Student: What is the target?

Tutor: MraZ, a transcriptional regulator from a Gammaproteobacteria bacterium. The site spans a helical face, neighboring strands and loops, and the C-terminal tail. All structures and outcomes here are model predictions, untested by experiment.

Student: The target sequence is: MFQGVTHLTLDDKGRFAMPSRFRDEILASCDGLLTLTVDPDQCMLIYPRPVWEPIREHLMSATNMDPYVRRLQRTVGGYAEDCDMSRQGRISIPPSIRKQVGLDREVTMVGQGKKFEMWDTNLWDKKCDEWAKEDAFSGTGGEALAAFSL

The starting minibinder is: SGEALLRVMKESKRPVLRIMYEIISSLDPENSRRLARELDRIAISSKNLEEFLFRAYGVFLKWHIRGIISEEDFRRFKEEFEKAIEELRRR

Predicted complex (target, then binder):
Amino acid sequence: MFQGVTHLTLDDKGRFAMPSRFRDEILASCDGLLTLTVDPDQCMLIYPRPVWEPIREHLMSATNMDPYVRRLQRTVGGYAEDCDMSRQGRISIPPSIRKQVGLDREVTMVGQGKKFEMWDTNLWDKKCDEWAKEDAFSGTGGEALAAFSL
Amino acid sequence: SGEALLRVMKESKRPVLRIMYEIISSLDPENSRRLARELDRIAISSKNLEEFLFRAYGVFLKWHIRGIISEEDFRRFKEEFEKAIEELRRR
Repeated sequence: MFQGVTHLTLDDKGRFAMPSRFRDEILASCDGLLTLTVDPDQCMLIYPRPVWEPIREHLMSATNMDPYVRRLQRTVGGYAEDCDMSRQGRISIPPSIRKQVGLDREVTMVGQGKKFEMWDTNLWDKKCDEWAKEDAFSGTGGEALAAFSL
Repeated sequence: SGEALLRVMKESKRPVLRIMYEIISSLDPENSRRLARELDRIAISSKNLEEFLFRAYGVFLKWHIRGIISEEDFRRFKEEFEKAIEELRRR
């Protein structure tokens, strides 16, 4: 169970050290085997490989090709790369993913239960501000759903 | 509001809508509210149940990708989704 927000620094080659508190669990549960990809919200996703495999199957097996699902296939599926954590806890981020999500030097890693997200820290701070403003939402979707779901 | 949307799903005769409610209600309050908000927006912009369900599938898959909806819950939803689409298309 991965939890918490951690600030990290990438080196000149896009590598980082997995915090030691997560390292043992990653080695024990998946032998350091990870898959990295991108999320539509411009962050990197870090999965233990056994966690990624069912997601990949759902992406690849989708035959109801809603445009949004096709976008997920092209991005989340298309950028996915197997990237193993070293014994020292080091992970190298593929340049394609780093460029796509805008990871530079200062990054924020967020534990999300069975996986992590990694954000450029400046972008993370902006997103947190945007999410706080979204709390004032109200809508009428219940009426629409009731009308066409009879 | 998201509460009205959730009530419609909870009380629906359609299993696919009830399973969506169960999954949303099982999340922590912040994620439950955010997911309900996304579904509220797609309900407003959808012309019928079939269009709503296709868009909802993409939303649920995204939240599964993000690790918020479990693999078990996503499979439960996917099964009911497929049944619902098949049923709607027979008519």

I begin with R55Y+H64F. The binder's Arg55 grazes target Asp66, and its His64 rests on target Ile55. What happens?

Tutor: Predicted binding is about the same, so the baseline, our best design so far, stays. Binder Phe64 adds contact with target His58, but Lys78 loses its hydrogen bonds to the target, perhaps offsetting that. Tyr55 remains peripheral.

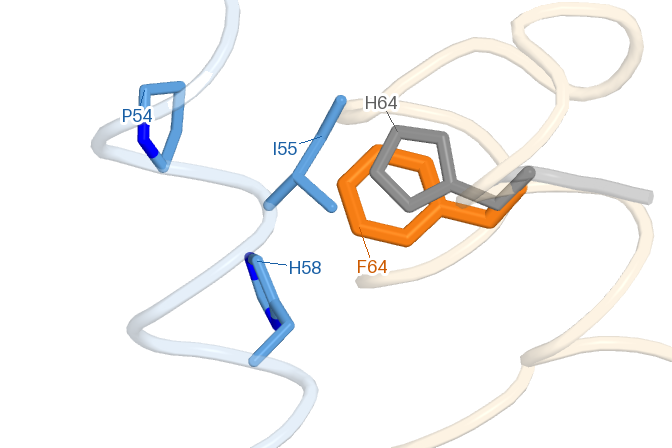
H64F beside target Pro54, Ile55 and His58, with the old side chain gray, the new one orange and target residues blue. The close-ups each come from a single predicted structure, whose polar contacts are dashed; some don't hold up in repeat predictions, and the text doesn't count them.

Student: And D40E+E71A? Binder Asp40 touches target Phe137 and Gly139 and hydrogen-bonds to Gly141's backbone. Our Glu71 meets target Pro54 and hydrogen-bonds to His58.

Tutor: Predicted binding hardly moves, and neither swap is kept. The longer Glu40 makes extra hydrogen bonds to the tail's backbone, while Ala71 nearly loses touch with the target. The effects may cancel.

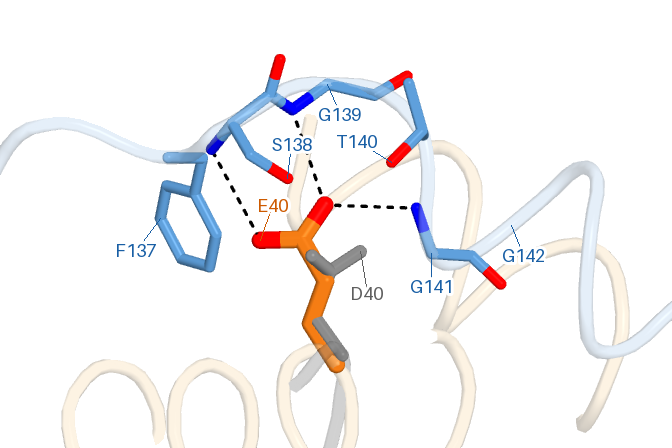
D40E alongside target residues Phe137 through Gly142.

Student: What about A43V+H64Y? Binder Ala43 sits on target Gly141, and His64 on target Ile55.

Tutor: Predicted binding is stronger, making this the baseline. Val43 also reaches target Leu145 and Phe148, and Tyr64 covers both Ile55 and His58. More buried nonpolar surface probably helps, though neither swap can claim sole credit.

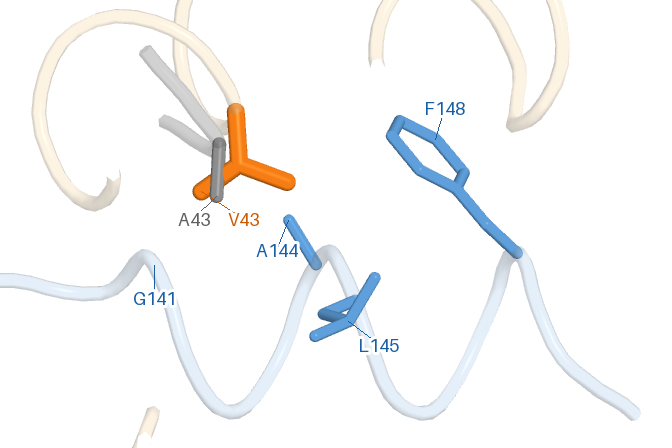
A43V with target Gly141, Ala144, Leu145 and Phe148.

Student: Now L49F+R66Y. Binder Leu49 brushes target Leu145 and Phe148. Our Arg66 forms salt bridges with target Asp39 and Asp41, and its backbone hydrogen-bonds to Lys115.

Tutor: Predicted binding is weaker, so we discard both. Phe49 packs more closely on the tail, and Tyr66 hydrogen-bonds to target Asp39, but the salt bridges vanish. A neutral ring likely suits that acidic pair less than arginine does.

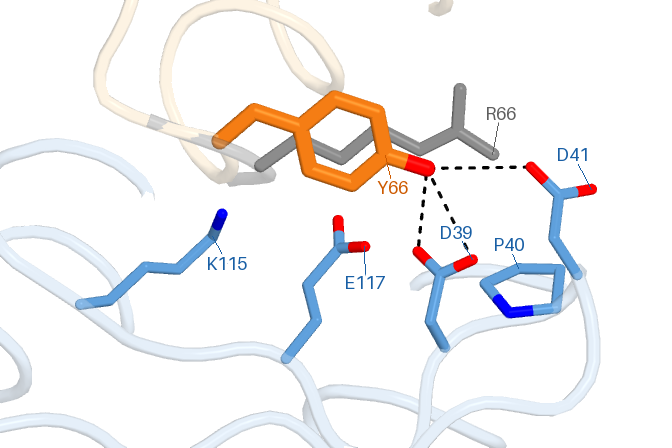
R66Y near target Asp39, Pro40, Asp41 and Lys115.

Student: How about Y64T+R66S? Binder Tyr64 lies against target Ile55 and His58, and Arg66 pairs with the two target aspartates.

Tutor: That gives much weaker predicted binding, and the baseline stands. No reliable bound arrangement emerges. Removing both a packing ring and a positive charge may cost two anchors at once.

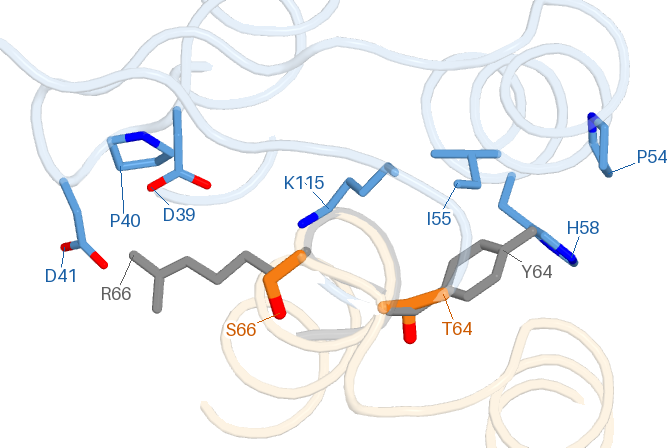
Y64T+R66S with target Asp39, Asp41, Ile55 and His58.

Student: Take L61I+F74L. Binder Leu61 touches target Leu59 and Leu72, while Phe74 leans on target His58.

Tutor: The pair is dropped for weaker predicted binding. The binder's placement is uncertain, so contacts cannot explain why. Both replacements are hydrophobic, hinting that shape matters at one position or both.

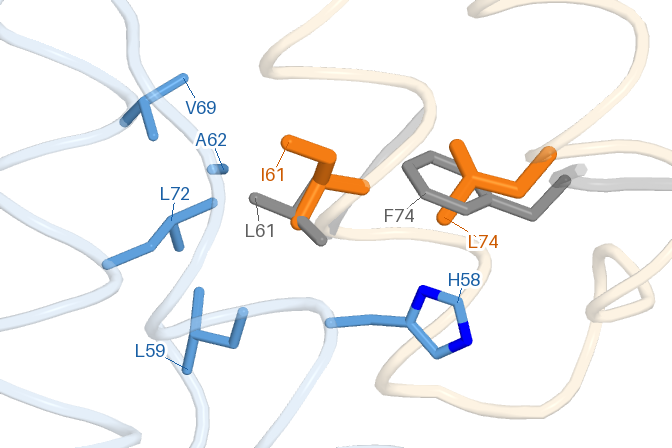
L61I+F74L among target His58, Leu59 and Leu72.

Student: What does L5E+K62E do? Binder Leu5 contacts target Gly142 and Leu145, and Lys62 packs against and hydrogen-bonds to target Tyr68.

Tutor: Predicted binding becomes weaker, so the baseline is unchanged. Glu62 retains the Tyr68 contacts, but Glu5 loses target Leu145. Charge beside that nonpolar patch is a plausible cause, though Glu62 could contribute.

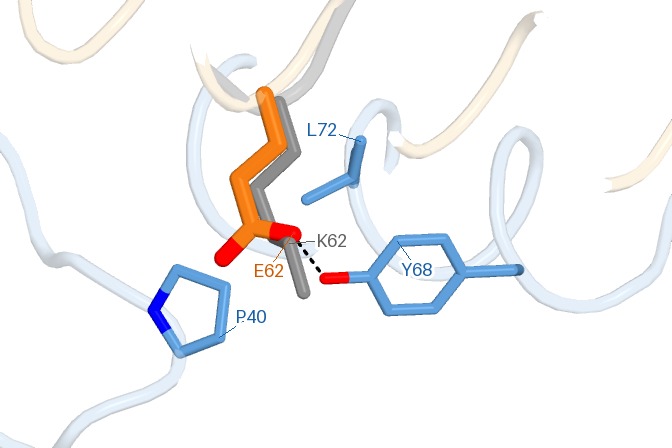
K62E near target Pro40, Tyr68 and Leu72.

Student: And F74Y alone, where the binder's ring meets target His58?

Tutor: There is no clear change in predicted binding, and Phe74 stays. Tyrosine packs against the same histidine, and its hydroxyl apparently adds little.

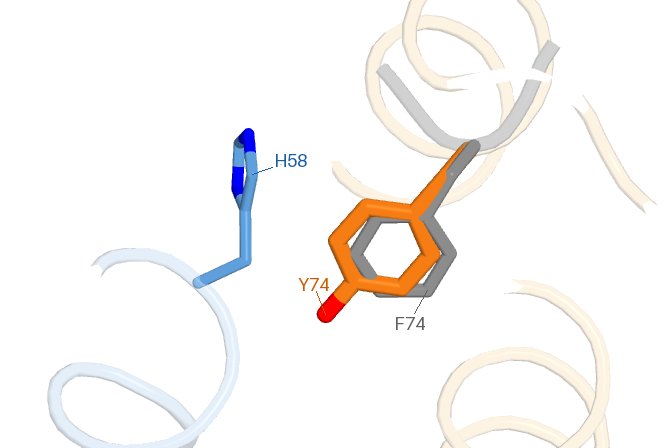
F74Y beside target His58.

Student: Consider N48F+E71M. Binder Asn48 skims target Phe148, and Glu71 hydrogen-bonds to target His58.

Tutor: Predicted binding is weaker, with no trustworthy model of the complex, and both are set aside. The earlier design with Ala71 held level without that hydrogen bond, so its loss alone is an unconvincing explanation. Either new side chain might fit poorly.

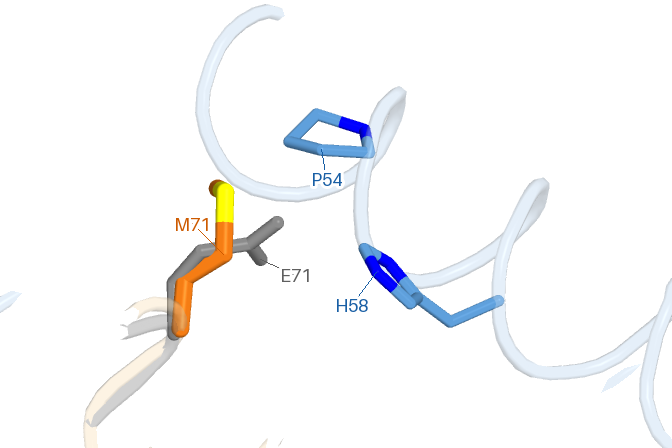
E71M with target Pro54 and His58.

Student: What of N48V+R75L? Binder Asn48 is at the edge of target Phe148, and Arg75 rests against target His58.

Tutor: Predicted binding stays level, as does the baseline. Val48 still only skims the phenylalanine, and Leu75 keeps the histidine contact, suggesting that contact needs no positive charge.

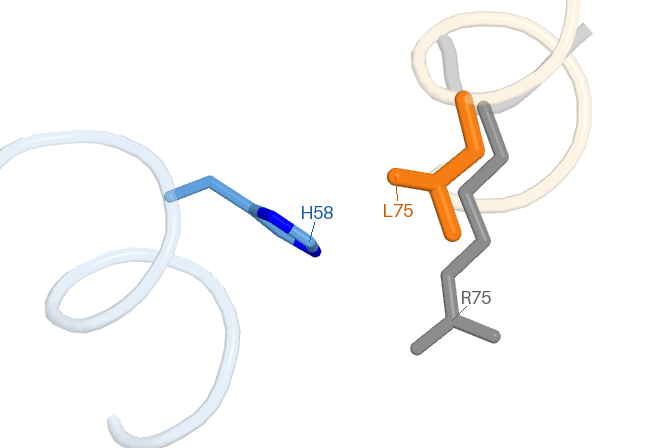
R75L next to target His58.

Student: Then R14N+Y64N. Binder Arg14 hydrogen-bonds to the backbone of target Ser149 and Leu150, and Tyr64 covers target Ile55 and His58.

Tutor: We keep the baseline, since predicted binding is weaker and the docking is uncertain. Asparagine may be too short for either role. Both designs lacking a ring at binder position 64 fare poorly, although each carries another swap.

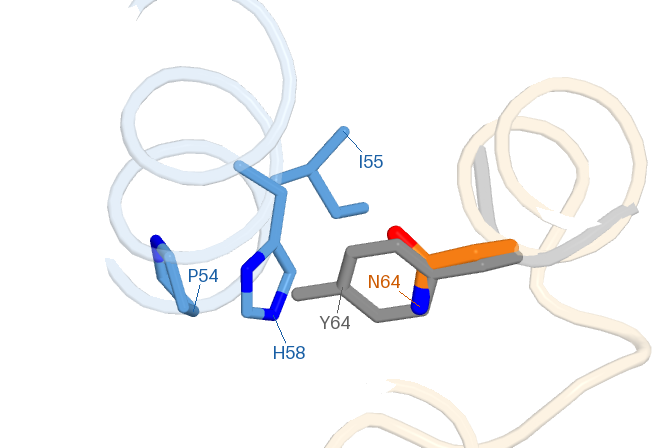
Y64N near target Pro54, Ile55 and His58.

Student: How does A36L+F54N fare? Binder Ala36 has no consistent target partner, and Phe54 only grazes target Asn64 and Asp66.

Tutor: Stronger predicted binding makes this the baseline. Leu36 reaches target Phe137, while Asn54 lightly touches Asp66. The added packing could help, as could replacing a little-used hydrophobic ring beside a polar loop.

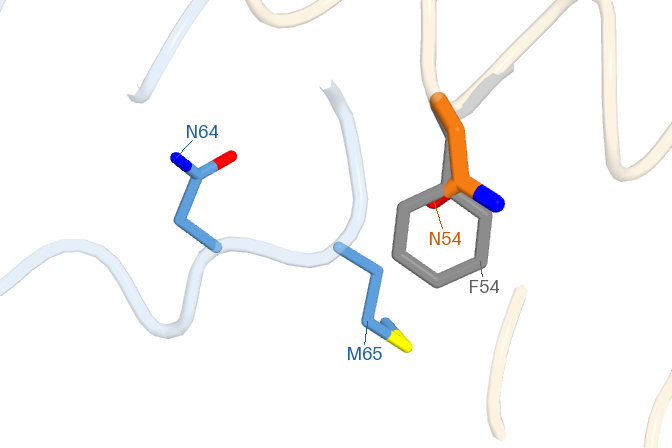
F54N beside target Asn64 and Met65.

Student: And K62L+F81Y? Binder Lys62 touches target Pro40 and Tyr68, hydrogen-bonding to the latter. Our Phe81 has no lasting target contact.

Tutor: Predicted binding is stronger, and both swaps carry forward. Leu62 trades target Tyr68 for Leu72 while keeping Pro40, and Tyr81 hydrogen-bonds to target Asn64. Leucine plausibly suits its nonpolar neighbors and the hydroxyl its polar one, but their contributions are inseparable here.

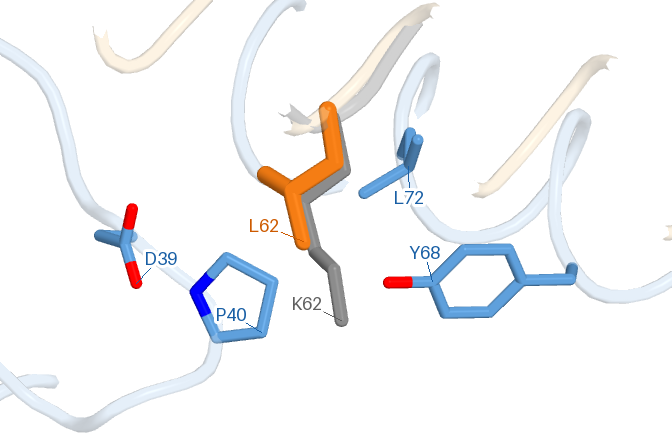
K62L among target Asp39, Pro40, Tyr68 and Leu72.

Student: What about D40N? Binder Asp40 still touches target Phe137 and Gly139 and hydrogen-bonds to Gly141's backbone.

Tutor: Predicted binding is essentially unchanged, so Asp40 remains. Asparagine loses the Gly139 contact but preserves the hydrogen bond, as glutamate did. Hydrogen bonding seems to matter more than charge here.

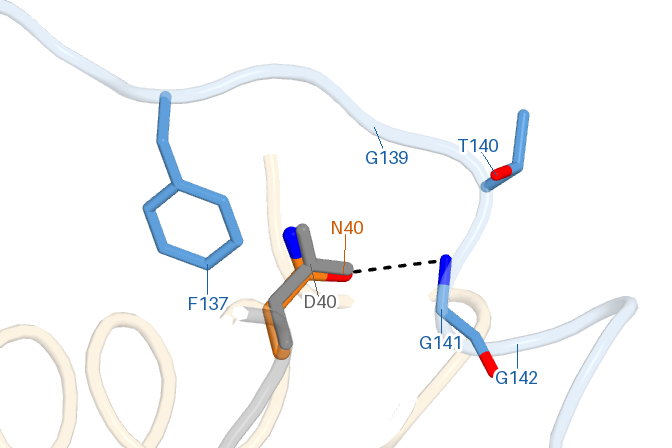
D40N with target Phe137, Gly139, Thr140 and Gly141.

Student: Try G67L. Binder Gly67, in a loop, makes only a glancing contact with target Lys115.

Tutor: This brings stronger predicted binding and joins the baseline. Leu67 nestles against target Tyr47, Ile55, Lys114 and Lys115. It probably fills space that glycine leaves empty, and lysine's hydrocarbon stem offers nonpolar surface too. The gain comes despite binder Leu36 losing target Phe137.

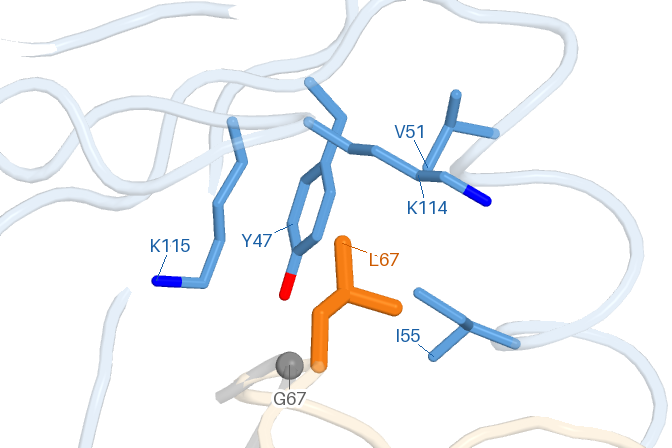
G67L amid target Tyr47, Val51, Ile55, Lys114 and Lys115.

Student: And A4M+K47E? Binder Ala4 brushes target Gly142, and Lys47 brushes target Phe148.

Tutor: Predicted binding is much as before, so neither is adopted. Met4 packs against target Gly142 and Glu143, while Glu47 stays marginal. These positions may be too exposed to matter much.

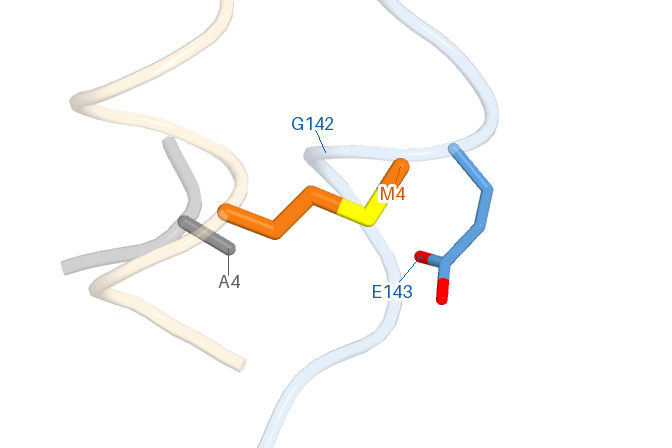
A4M beside target Gly142 and Glu143.

Student: What happens with L62W+K78E? Binder Leu62 sits on target Pro40 and Leu72, and Lys78 now only skims target His58 and Ser61.

Tutor: Predicted binding is weaker, and the baseline holds. Trp62 additionally touches target Asp39, Tyr68 and Val76, and Glu78 hydrogen-bonds to His58. However, binder Ile65 loses target Val76, and Arg37 and Asn54 also lose contacts. Tryptophan may crowd its neighbors, though the charge reversal could share the blame.

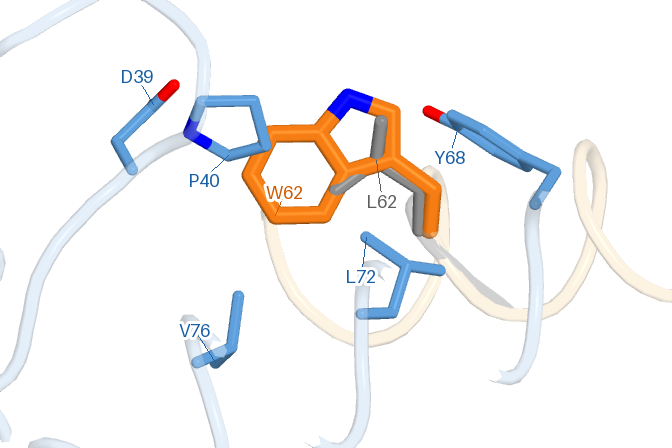
L62W among target Asp39, Pro40, Tyr68, Leu72 and Val76.

Student: Which design is best overall?

Tutor: The one carrying A36L+A43V+F54N+K62L+H64Y+G67L+F81Y. Its predicted binding is much stronger than the starting design's, and its interface is confidently modelled.

Its sequence is: SGEALLRVMKESKRPVLRIMYEIISSLDPENSRRLLRELDRIVISSKNLEEFLNRAYGVFLLWYIRLIISEEDFRRFKEEYEKAIEELRRR

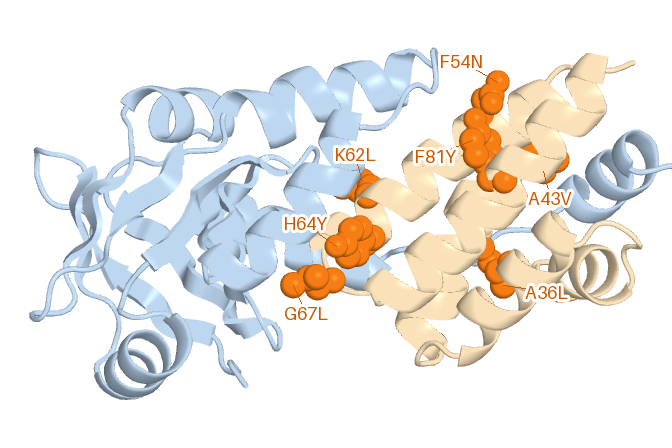
The final complex, with the target pale blue, the binder pale orange and side chains that differ from the start as orange spheres.

Student: So what does this target want from a binder?

Tutor: The predictions favor well-fitted nonpolar packing in two regions. Along the tail, binder Leu5, Val8, Met9, Leu17, Val43 and Phe52 gather around target Leu145, while a polar side chain at binder position 40 hydrogen-bonds to the backbone.

On the target's body, they favor aliphatic binder residues at 61, 62, 65 and 67, covering target Pro40, Tyr47, Ile55, Leu59, Leu72 and Val76. Leu67 has the clearest support, being the only gain from a single swap. Aromatic rings at binder positions 64 and 74 suit target His58. Binder Arg66 supplies positive charge for target Asp39 and Asp41, and Tyr81 offers a hydroxyl to target Asn64.

Judging from paired swaps, the predictions argue against removing Arg66, putting a small polar residue at binder position 64, placing charge at 5, or making 62 very bulky. Extra contacts can be a poor bargain when they displace existing ones.